# Editing an antibody Fv against the STY4534 family ICE replication protein

Target, the STY4534 family ICE replication protein from Enterobacterales: MSTQSQQASTKTEYFNLTIKGMGYLSNIRQVNGPNGTFISCVVNGLSGPTDNASYTRFDVTVAGKEASSLINRCQKSVDEDKQVLIGFVLSNPKTDIFTLNSGEHAGEQRVSLKARLIKVDWIK

Starting Fv, with heavy (HC) and light (LC) chains each numbered sequentially: VH: EVQLVESGGGLVKPGGSLKLSCAASGFDFAYYIMSWVRQSPEKRLEWVAEVMIFDGKTYYPDTLTGRFTISRDNAKNTLYLEMTSLRSEDTAMYYCASERAFGDYWGQGTLVTVSA VL: DIVMTQSPSSLAVSVGEKVTMSCRSSQSVFWEIIDADNLAWFQQKPGQSPKMLIYWASSRASGVPDRFTGSGSGTDFTLTISSVQAEDLAVYYCKQSNKGATFGGGTKLEIK

This is the structural model for those sequences.
């Protein structure tokens, strides 16, 4: 199996299964985990014709110092509902089924498209 | 590796026209904002045009009213700058650039000389 | 248009000396999207195209030595080279990208 982000004493080669695109950033959160704080957010990826695009929601964890720094700088703008467009690279895409815990639809299952945000190539 | 190679520069008389090209390789050209920047003989740098990625909209500084047209051909990985009604003050090295969050890539430039 | 003014226009120093150069903008270059000043510093060595040294006023681009430091905020910005090396012979430009893009006039650094 590939070893992501492992830097023991040599450079680690990675398999190249990624999703590259552009999309709008939202819902930036700092998440406290057992090994410290990490960033999660939503990337709504654009697809289809440029004059009639559709969106695919990705629930991502932000990986790496550069991407984390840039996403953190967008916190205020995203909280104010400003449009933040990024060029992104995601890795480790997978689906996750979860159950809603509260609200009108409590008990219903939903699907999350999850990935790691490993690179932000540009921001507008 | 990212490469940007400008061409189409040369000597032209005032009032003339010229079309510059920038061949891009080593990256997904359509994915990035592209621009032209020029440098005068006095070493002044000036942004002259930008073309956006998803809607193809173009932007120019207010001072370059209607004489320059940037365009891109994503199928050919090529950026263009069409310059008309050229003046001596348009004499410059013209650079093609590709914008990134943490840095830009610039070509080596193509020289445009406007002289009688 | 936002006007960028650099000073001095040129200076000459010996290897190992500290250099400070200034960039002023005619109005704020703050970019709300990233909560930072959209101010970059570029180095252009003789015969080369410009290369970015600093982005967002104070962040060092990849591969840029620690001796290069960007500082300032609002409309007043500074590039500092803590111990000049022979390879630092260049013209240095500031650039704002908050509204269009405009460059300063440059500061030429010469090595004695």
């Amino acid at each position: 199996m590939s070893t992501q982000s492992q830097q023991a004493s040599t450079k680690t080669e990675y398999f190249n299964l990624t999703i590259k695109g552009m999309g709008y950033l939202s819902n930036i959160r700092q998440v406290n985990g057992p090994n410290g704080t990490f960033i999660s957010c939503v990337v709504n990826g654009l697809s289809g014709p440029t004059d009639n695009a559709s969106y695919t929601r990705f629930d991502v964890t932000v990986a790496g110092k550069e991407a984390s720094s840039l996403i953190n700088r967008c916190q205020k703008s995203v909280d104010e509902d400003k449009q933040v467009l990024i060029g992104f690279v995601l890795s480790n895409p997978k689906t996750d089924i979860f159950t809603l815990n509260s609200g009108e639809h409590a008990g219903e299952q939903r699907v999350s498209l999850k990935a790691r945000l490993i690179k932000v190539d540009w921001i507008k | 590796e990212v490469q940007l190679v400008e061409s189409g520069g040369g000597l032209v008389k005032p009032g003339g026209s010229l079309k510059l090209s920038c061949a891009a390789s080593g990256f997904d050209f359509a994915y990035y904002i592209m621009s032209w920047v020029r440098q005068s003989p006095e070493k002044r740098l000036e942004w002259v045009a930008e073309v956006m990625i998803f809607d193809g909209k173009t932007y120019y500084p207010d001072t370059l009213t209607g004489r320059f047209t940037i365009s891109r051909d994503n199928a050919k990985n090529t950026l263009y700058l069409e310059m008309t009604s050229l003046r001596s003050e348009d004499t410059a090295m013209y650079y093609c650039a590709s914008e990134r969050a943490f840095g830009d890539y610039w070509g080596q430039g193509t020289l445009v000389t406007v002289s009688a | 248009d936002i006007v960028m003014t650099q000073s001095p226009s040129s200076l000459a120093v010996s290897v190992g000396e500290k250099v400070t150069m200034s960039c002023r903008s005619s109005q704020s270059v703050f970019w709300e999207i990233i909560d930072a000043d959209n101010l970059a510093w570029f180095q252009q060595k003789p015969g080369q195209s410009p290369k970015m040294l600093i982005y967002w006023a104070s962040s060092r681009a990849s591969g840029v030595p620690d001796r290069f430091t960007g500082s300032g905020s609002g409309t007043d910005f500074t590039l500092t080279i803590s111990s000049v090396q022979a390879e630092d012979l260049a013209v240095y430009y500031c650039k704002q990208s908050n509204k269009g893009a405009t460059f300063g006039g440059g500061t030429k650094l010469e090595i004695k």

All structures and binding effects here are inferred by computation, and none is measured.

## The antibody loops around target K20, L70 and I123

Is it true that HC D28->E, HC R100->N and LC I34->W together strengthen binding? No, predicted binding is far weaker. In the starting design, our incumbent, HC D28 and HC R100 graze target K20 and D121 respectively, while LC I34 rests on target I123. Tryptophan may be too bulky there, but the variant cannot be placed reliably and no edit is isolated.

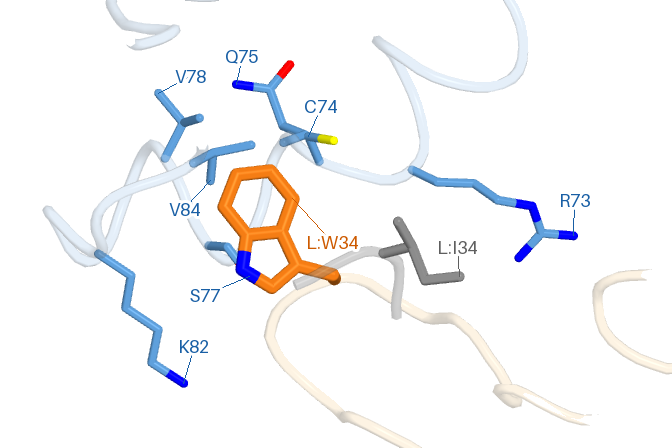
LC I34->W laid onto the earlier pose, with the old side chain gray, the new one orange and target residues, including R73, C74 and S77, blue. The close-ups each come from a single predicted structure, whose polar contacts are dashed; the text goes by what most predictions agree on, which may be fewer bonds.

How does predicted affinity change with HC F102->P? It falls sharply, and no dependable complex emerges. The phenylalanine lies against E66 and L70 on the target helix. Proline removes that ring and probably distorts CDR-H3.

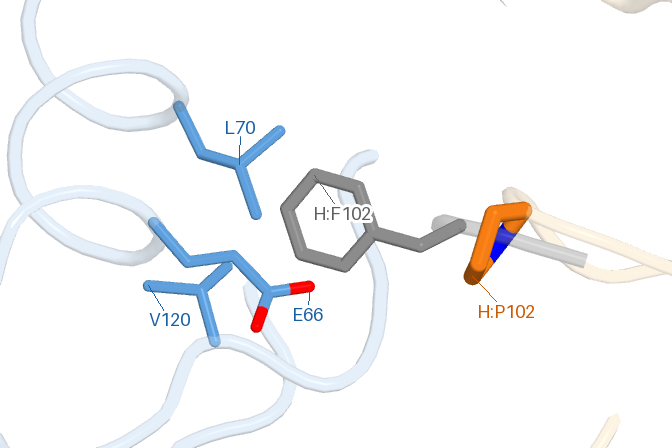
HC F102->P beside target E66, L70 and V120.

How does a variant with HC E99->S, LC I33->V and LC A36->L fare against the incumbent? It is predicted to fare far worse, with its position unresolved. Beforehand, HC E99 has no stable contact, LC I33 meets target S77, V84 and I123, and LC A36 touches target R73. Resizing two CDR-L1 side chains may spoil their fit.

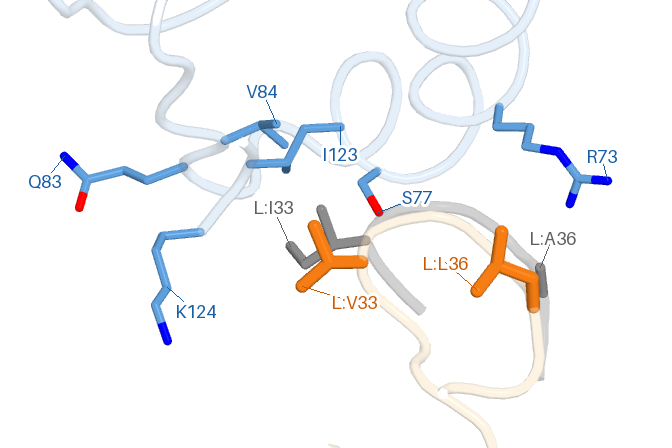
LC I33->V and LC A36->L near target R73, S77, V84 and I123.

Do LC W31->Q, LC I34->K and LC D35->W strengthen binding? No, modelled binding is much weaker, with no trustworthy arrangement. LC W31 and LC I34 both cover target I123, and the LC D35 backbone hydrogen-bonds to target R73. Polar replacements plausibly suit the hydrophobic I123 poorly.

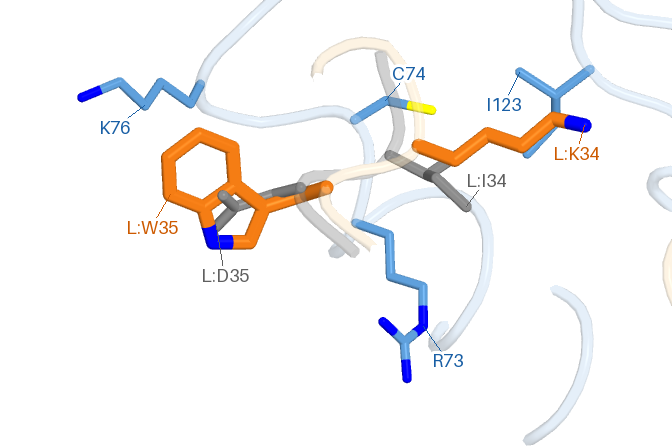
LC D35->W and LC I34->K near target R73, K76 and I123.

What happens to predicted affinity with HC D28->I, HC Y31->R and HC F102->W? It drops steeply, leaving the new contacts uncertain. HC Y31 originally nestles against target K20, G21, G87 and D121 amid hydrogen bonds. Adding arginine while removing an acid near target K20 could create repulsion, though the larger HC W102 may also contribute.

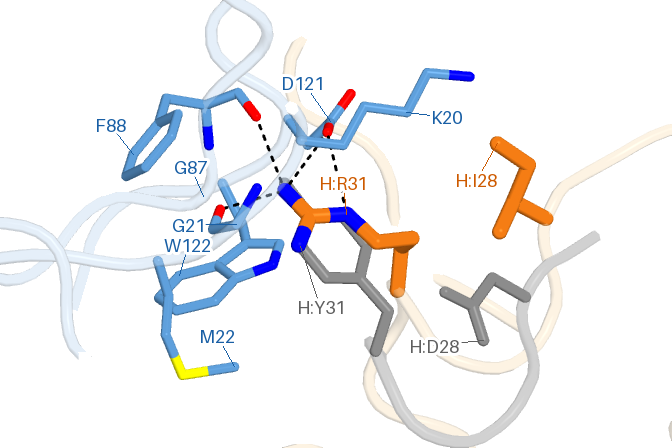
HC Y31->R and HC D28->I near target K20, G21 and D121.

Could you say how LC I34->Y alone compares with the incumbent? It is predicted to fare far worse and finds no convincing placement. The isoleucine's contact with target I123 seems to need a compact hydrophobic group, which also fits the losses involving tryptophan and lysine here.

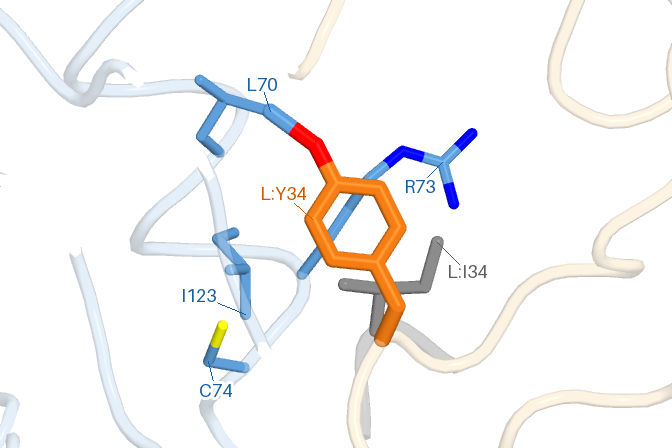
LC I34->Y among target L70, R73, C74 and I123.

## The target helix and the M22–W122 surface

Is it true that LC I33->L with LC D35->E strengthens binding? Yes, predicted binding improves, and both edits enter the incumbent. Their backbone hydrogen bonds to target S77 and R73 persist. LC L33 keeps target V84 and I123 and adds K124, the longer LC E35 reaches target K76, and neighboring LC I34 gains target L70. These conservative changes apparently extend the contact surface without disturbing the loop's anchors.

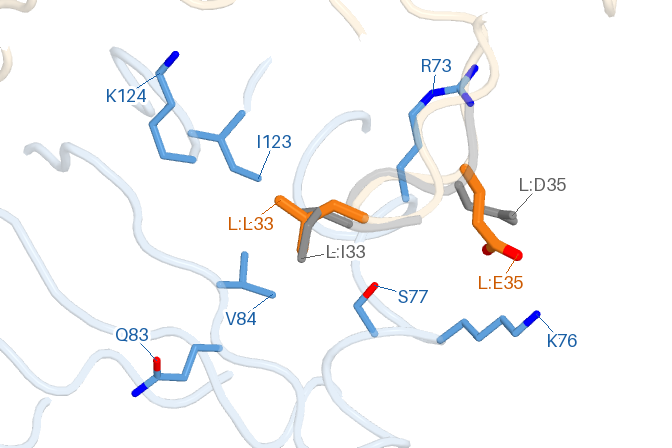
LC I33->L and LC D35->E beside target R73, K76, S77 and K124.

How does predicted affinity respond to HC I53->P? It rises, and the proline is carried forward. This CDR-H2 position gives up target M22 but keeps W122, which HC M52 now also touches. HC Y31 gains contact with target F88 and a hydrogen bond to the target G87 backbone. Proline may hold the loop in a shape that seats its neighbors better.

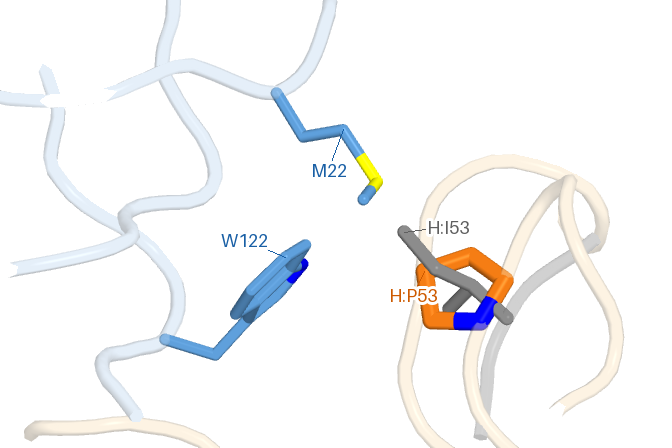
HC I53->P beside target M22 and W122.

How does the combination of HC P53->I, HC F102->I and LC W31->F fare? Far worse in the prediction, which yields no reliable complex. This step undoes the helpful proline and shrinks side chains lying on target E66, L70 and I123, so several losses may add up.

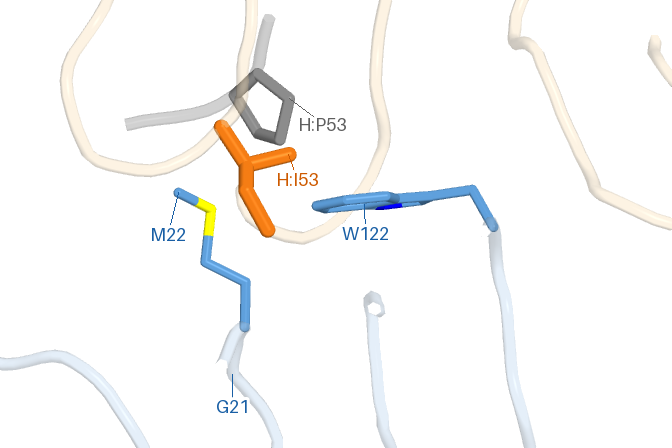
HC P53->I near target G21, M22 and W122.

Do HC F102->W and LC E32->R strengthen binding? No, computed binding weakens. HC W102 retains target E66 and L70 and adds a hydrogen bond to the target V120 backbone. LC R32 gains a backbone hydrogen bond to target S77, but replaces a salt bridge to target K82 with neighboring positive charges. That reversal is a plausible cost, although it is not tested alone.

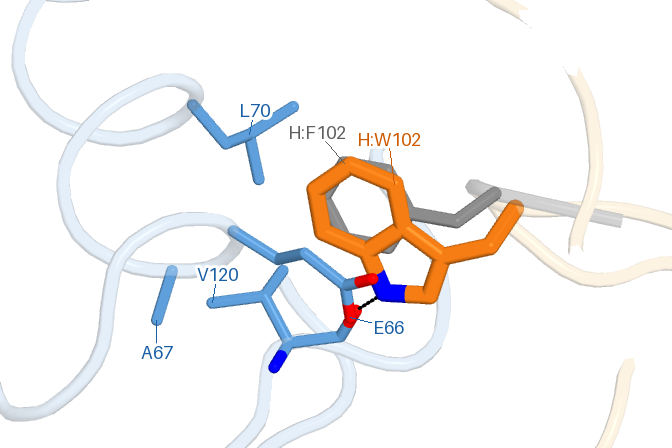
HC F102->W beside target E66, L70 and V120.

## The HC loops around target D121 and E66

What do HC Y32->S, HC E99->N and HC A101->V do to predicted affinity? It rises, and all three join the incumbent. HC S32 loses the tyrosine's hydrogen bond and packing with target D121, HC N99 only brushes the target, and HC V101 keeps the backbone-to-backbone bond with D121. HC R100 now forms a salt bridge with target D121 and HC D28 settles against target K20, while HC Y31 loses its bonds to target G87 and F88. Removing the ring may let the arginine reach the acid.

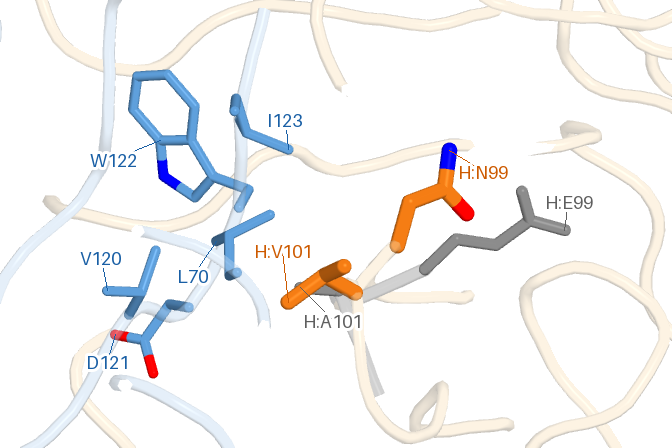
HC A101->V and HC E99->N near target L70, D121 and W122.

Could you describe how HC Y31->L fares? It is predicted to fare about equally, so the incumbent stays. Packing shifts from target K20 and G21 to G87 and D121, while the backbone hydrogen bond to target W122 survives. The aromatic ring appears dispensable at this stage.

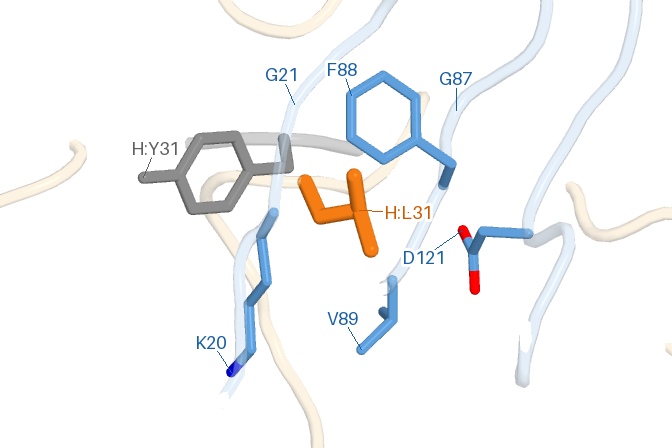
HC Y31->L near target K20, G21, G87 and D121.

Is it true that HC F102->K strengthens binding? No, predicted binding is far weaker. Lysine still touches target E66 and even forms a salt bridge with it, while contacts around target I123 rearrange. The charge pair probably cannot repay the loss of the ring and the cost of stripping water from lysine.

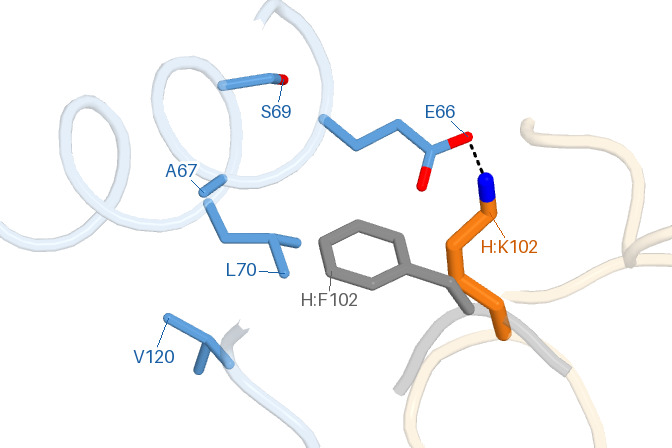
HC F102->K beside target E66, S69 and L70.

How does predicted affinity change with HC Y31->L, HC F54->N and LC N38->L? It rises, making this variant the incumbent. HC L31 keeps target K20, G21 and the backbone bond to W122, and adds M22. HC position 54 moves from target M22 to L85, HC P53 picks up M22, and LC L33 gains packing with target S77 and K82. LC L38 makes no lasting target contact. Since HC Y31->L alone is neutral, the gain presumably needs at least one companion edit.

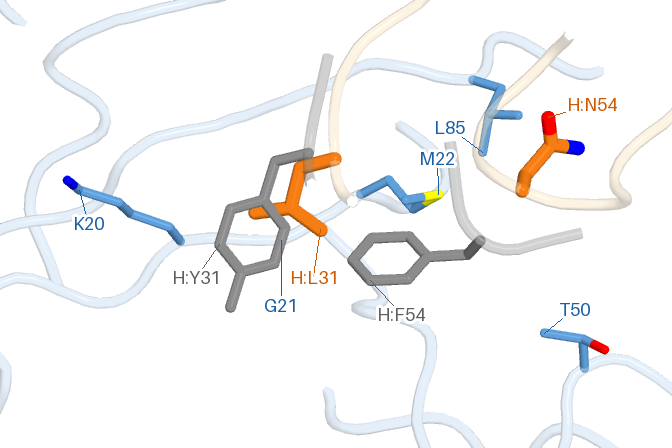
HC Y31->L and HC F54->N near target K20, M22 and L85.

How does a variant with HC L31->P, HC N54->A and HC F102->W compare? It is predicted to fare far worse. HC P31 keeps the backbone bond but loses target K20, G21 and M22, and HC A54 leaves target L85. HC W102 again bonds to the target V120 backbone. Lost packing may explain the drop, though the tryptophan could share the blame.

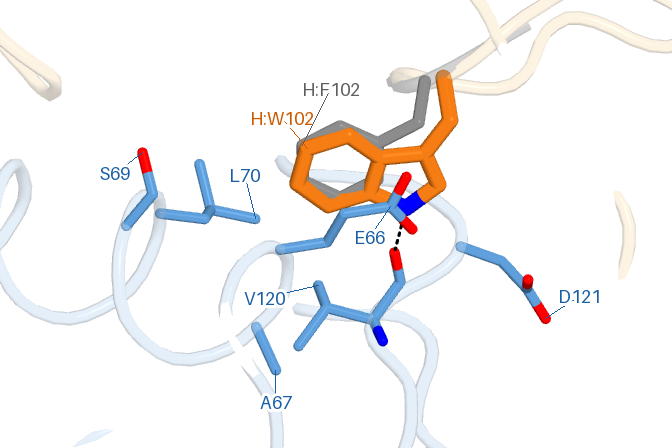
HC F102->W among target E66, L70, V120 and D121.

Does HC V101->A strengthen binding? No, predicted binding is essentially unchanged, and valine stays. Alanine loses contact with target W122 but preserves the backbone bond to D121, while HC F102 regains target L70. The backbone seems to matter more here than the choice between these small side chains.

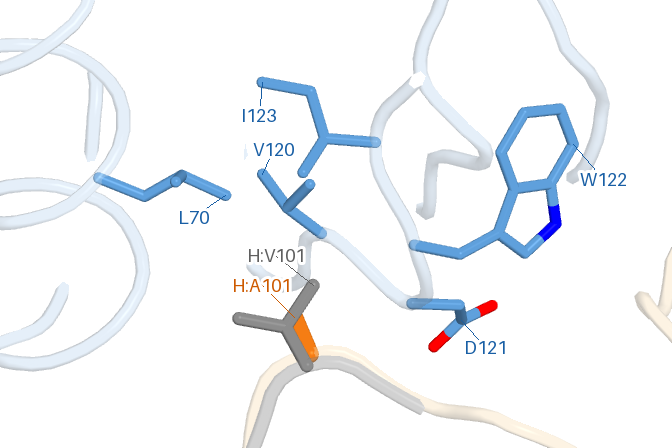
HC V101->A near target L70, D121 and W122.

What happens to predicted affinity with HC N99->E? It holds steady, and the incumbent is kept. Both residues only skim target D121 and W122, with glutamate also grazing K124. The neutral reversions at HC 99 and 101 point toward HC Y32->S as the source of their shared gain, but no step isolates it.

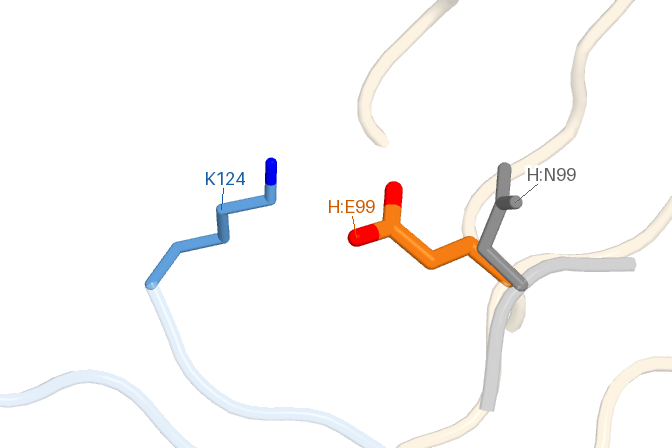
HC N99->E near target K124.

## The whole interface

The best design carries HC Y31->L, Y32->S, I53->P, F54->N, E99->N and A101->V, with LC I33->L, D35->E and N38->L. It is predicted to bind far better than the start, with a confidently modelled interface.

Its sequence: VH: EVQLVESGGGLVKPGGSLKLSCAASGFDFALSIMSWVRQSPEKRLEWVAEVMPNDGKTYYPDTLTGRFTISRDNAKNTLYLEMTSLRSEDTAMYYCASNRVFGDYWGQGTLVTVSA VL: DIVMTQSPSSLAVSVGEKVTMSCRSSQSVFWELIEADLLAWFQQKPGQSPKMLIYWASSRASGVPDRFTGSGSGTDFTLTISSVQAEDLAVYYCKQSNKGATFGGGTKLEIK

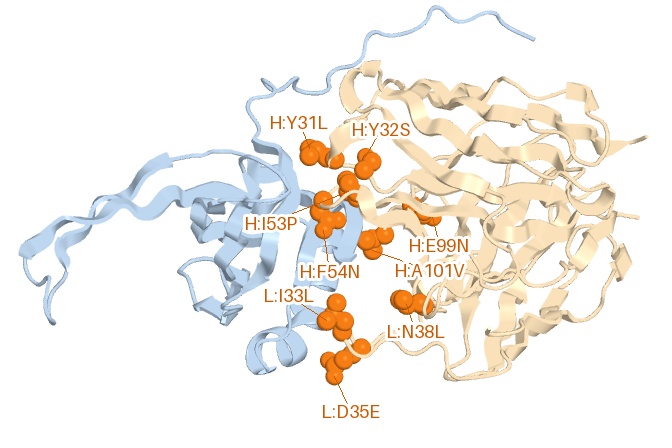
The final complex, with the target pale blue, the binder pale orange and side chains that differ from the start as orange spheres.

Along the target strands, the predictions favor backbone hydrogen bonds from HC 31 and HC 101 to target W122 and D121, with leucine at HC 31 and proline at HC 53 covering target M22. HC I33 and LC W31 supply hydrophobic packing across target W122 to K124. HC D28, E50 and R100 pair with the opposite charges of target K20, K124 and D121.

Along the target helix, they favor phenylalanine at HC 102, aliphatic side chains at LC 33 and 34, and glutamate at LC 35, with LC W56 lying across target S69, L70 and R73. HC 99 and 101 tolerate the modest swaps tried alone.

The predictions argue against aromatic bulk at LC 34, and against replacing HC F102, since every variant that does so loses, even with a new polar bond. More tentatively, because the evidence comes from combined edits, they discourage positive charge near target K20 or K82, replacing LC W31, and stripping away the packing at HC 31 and 54.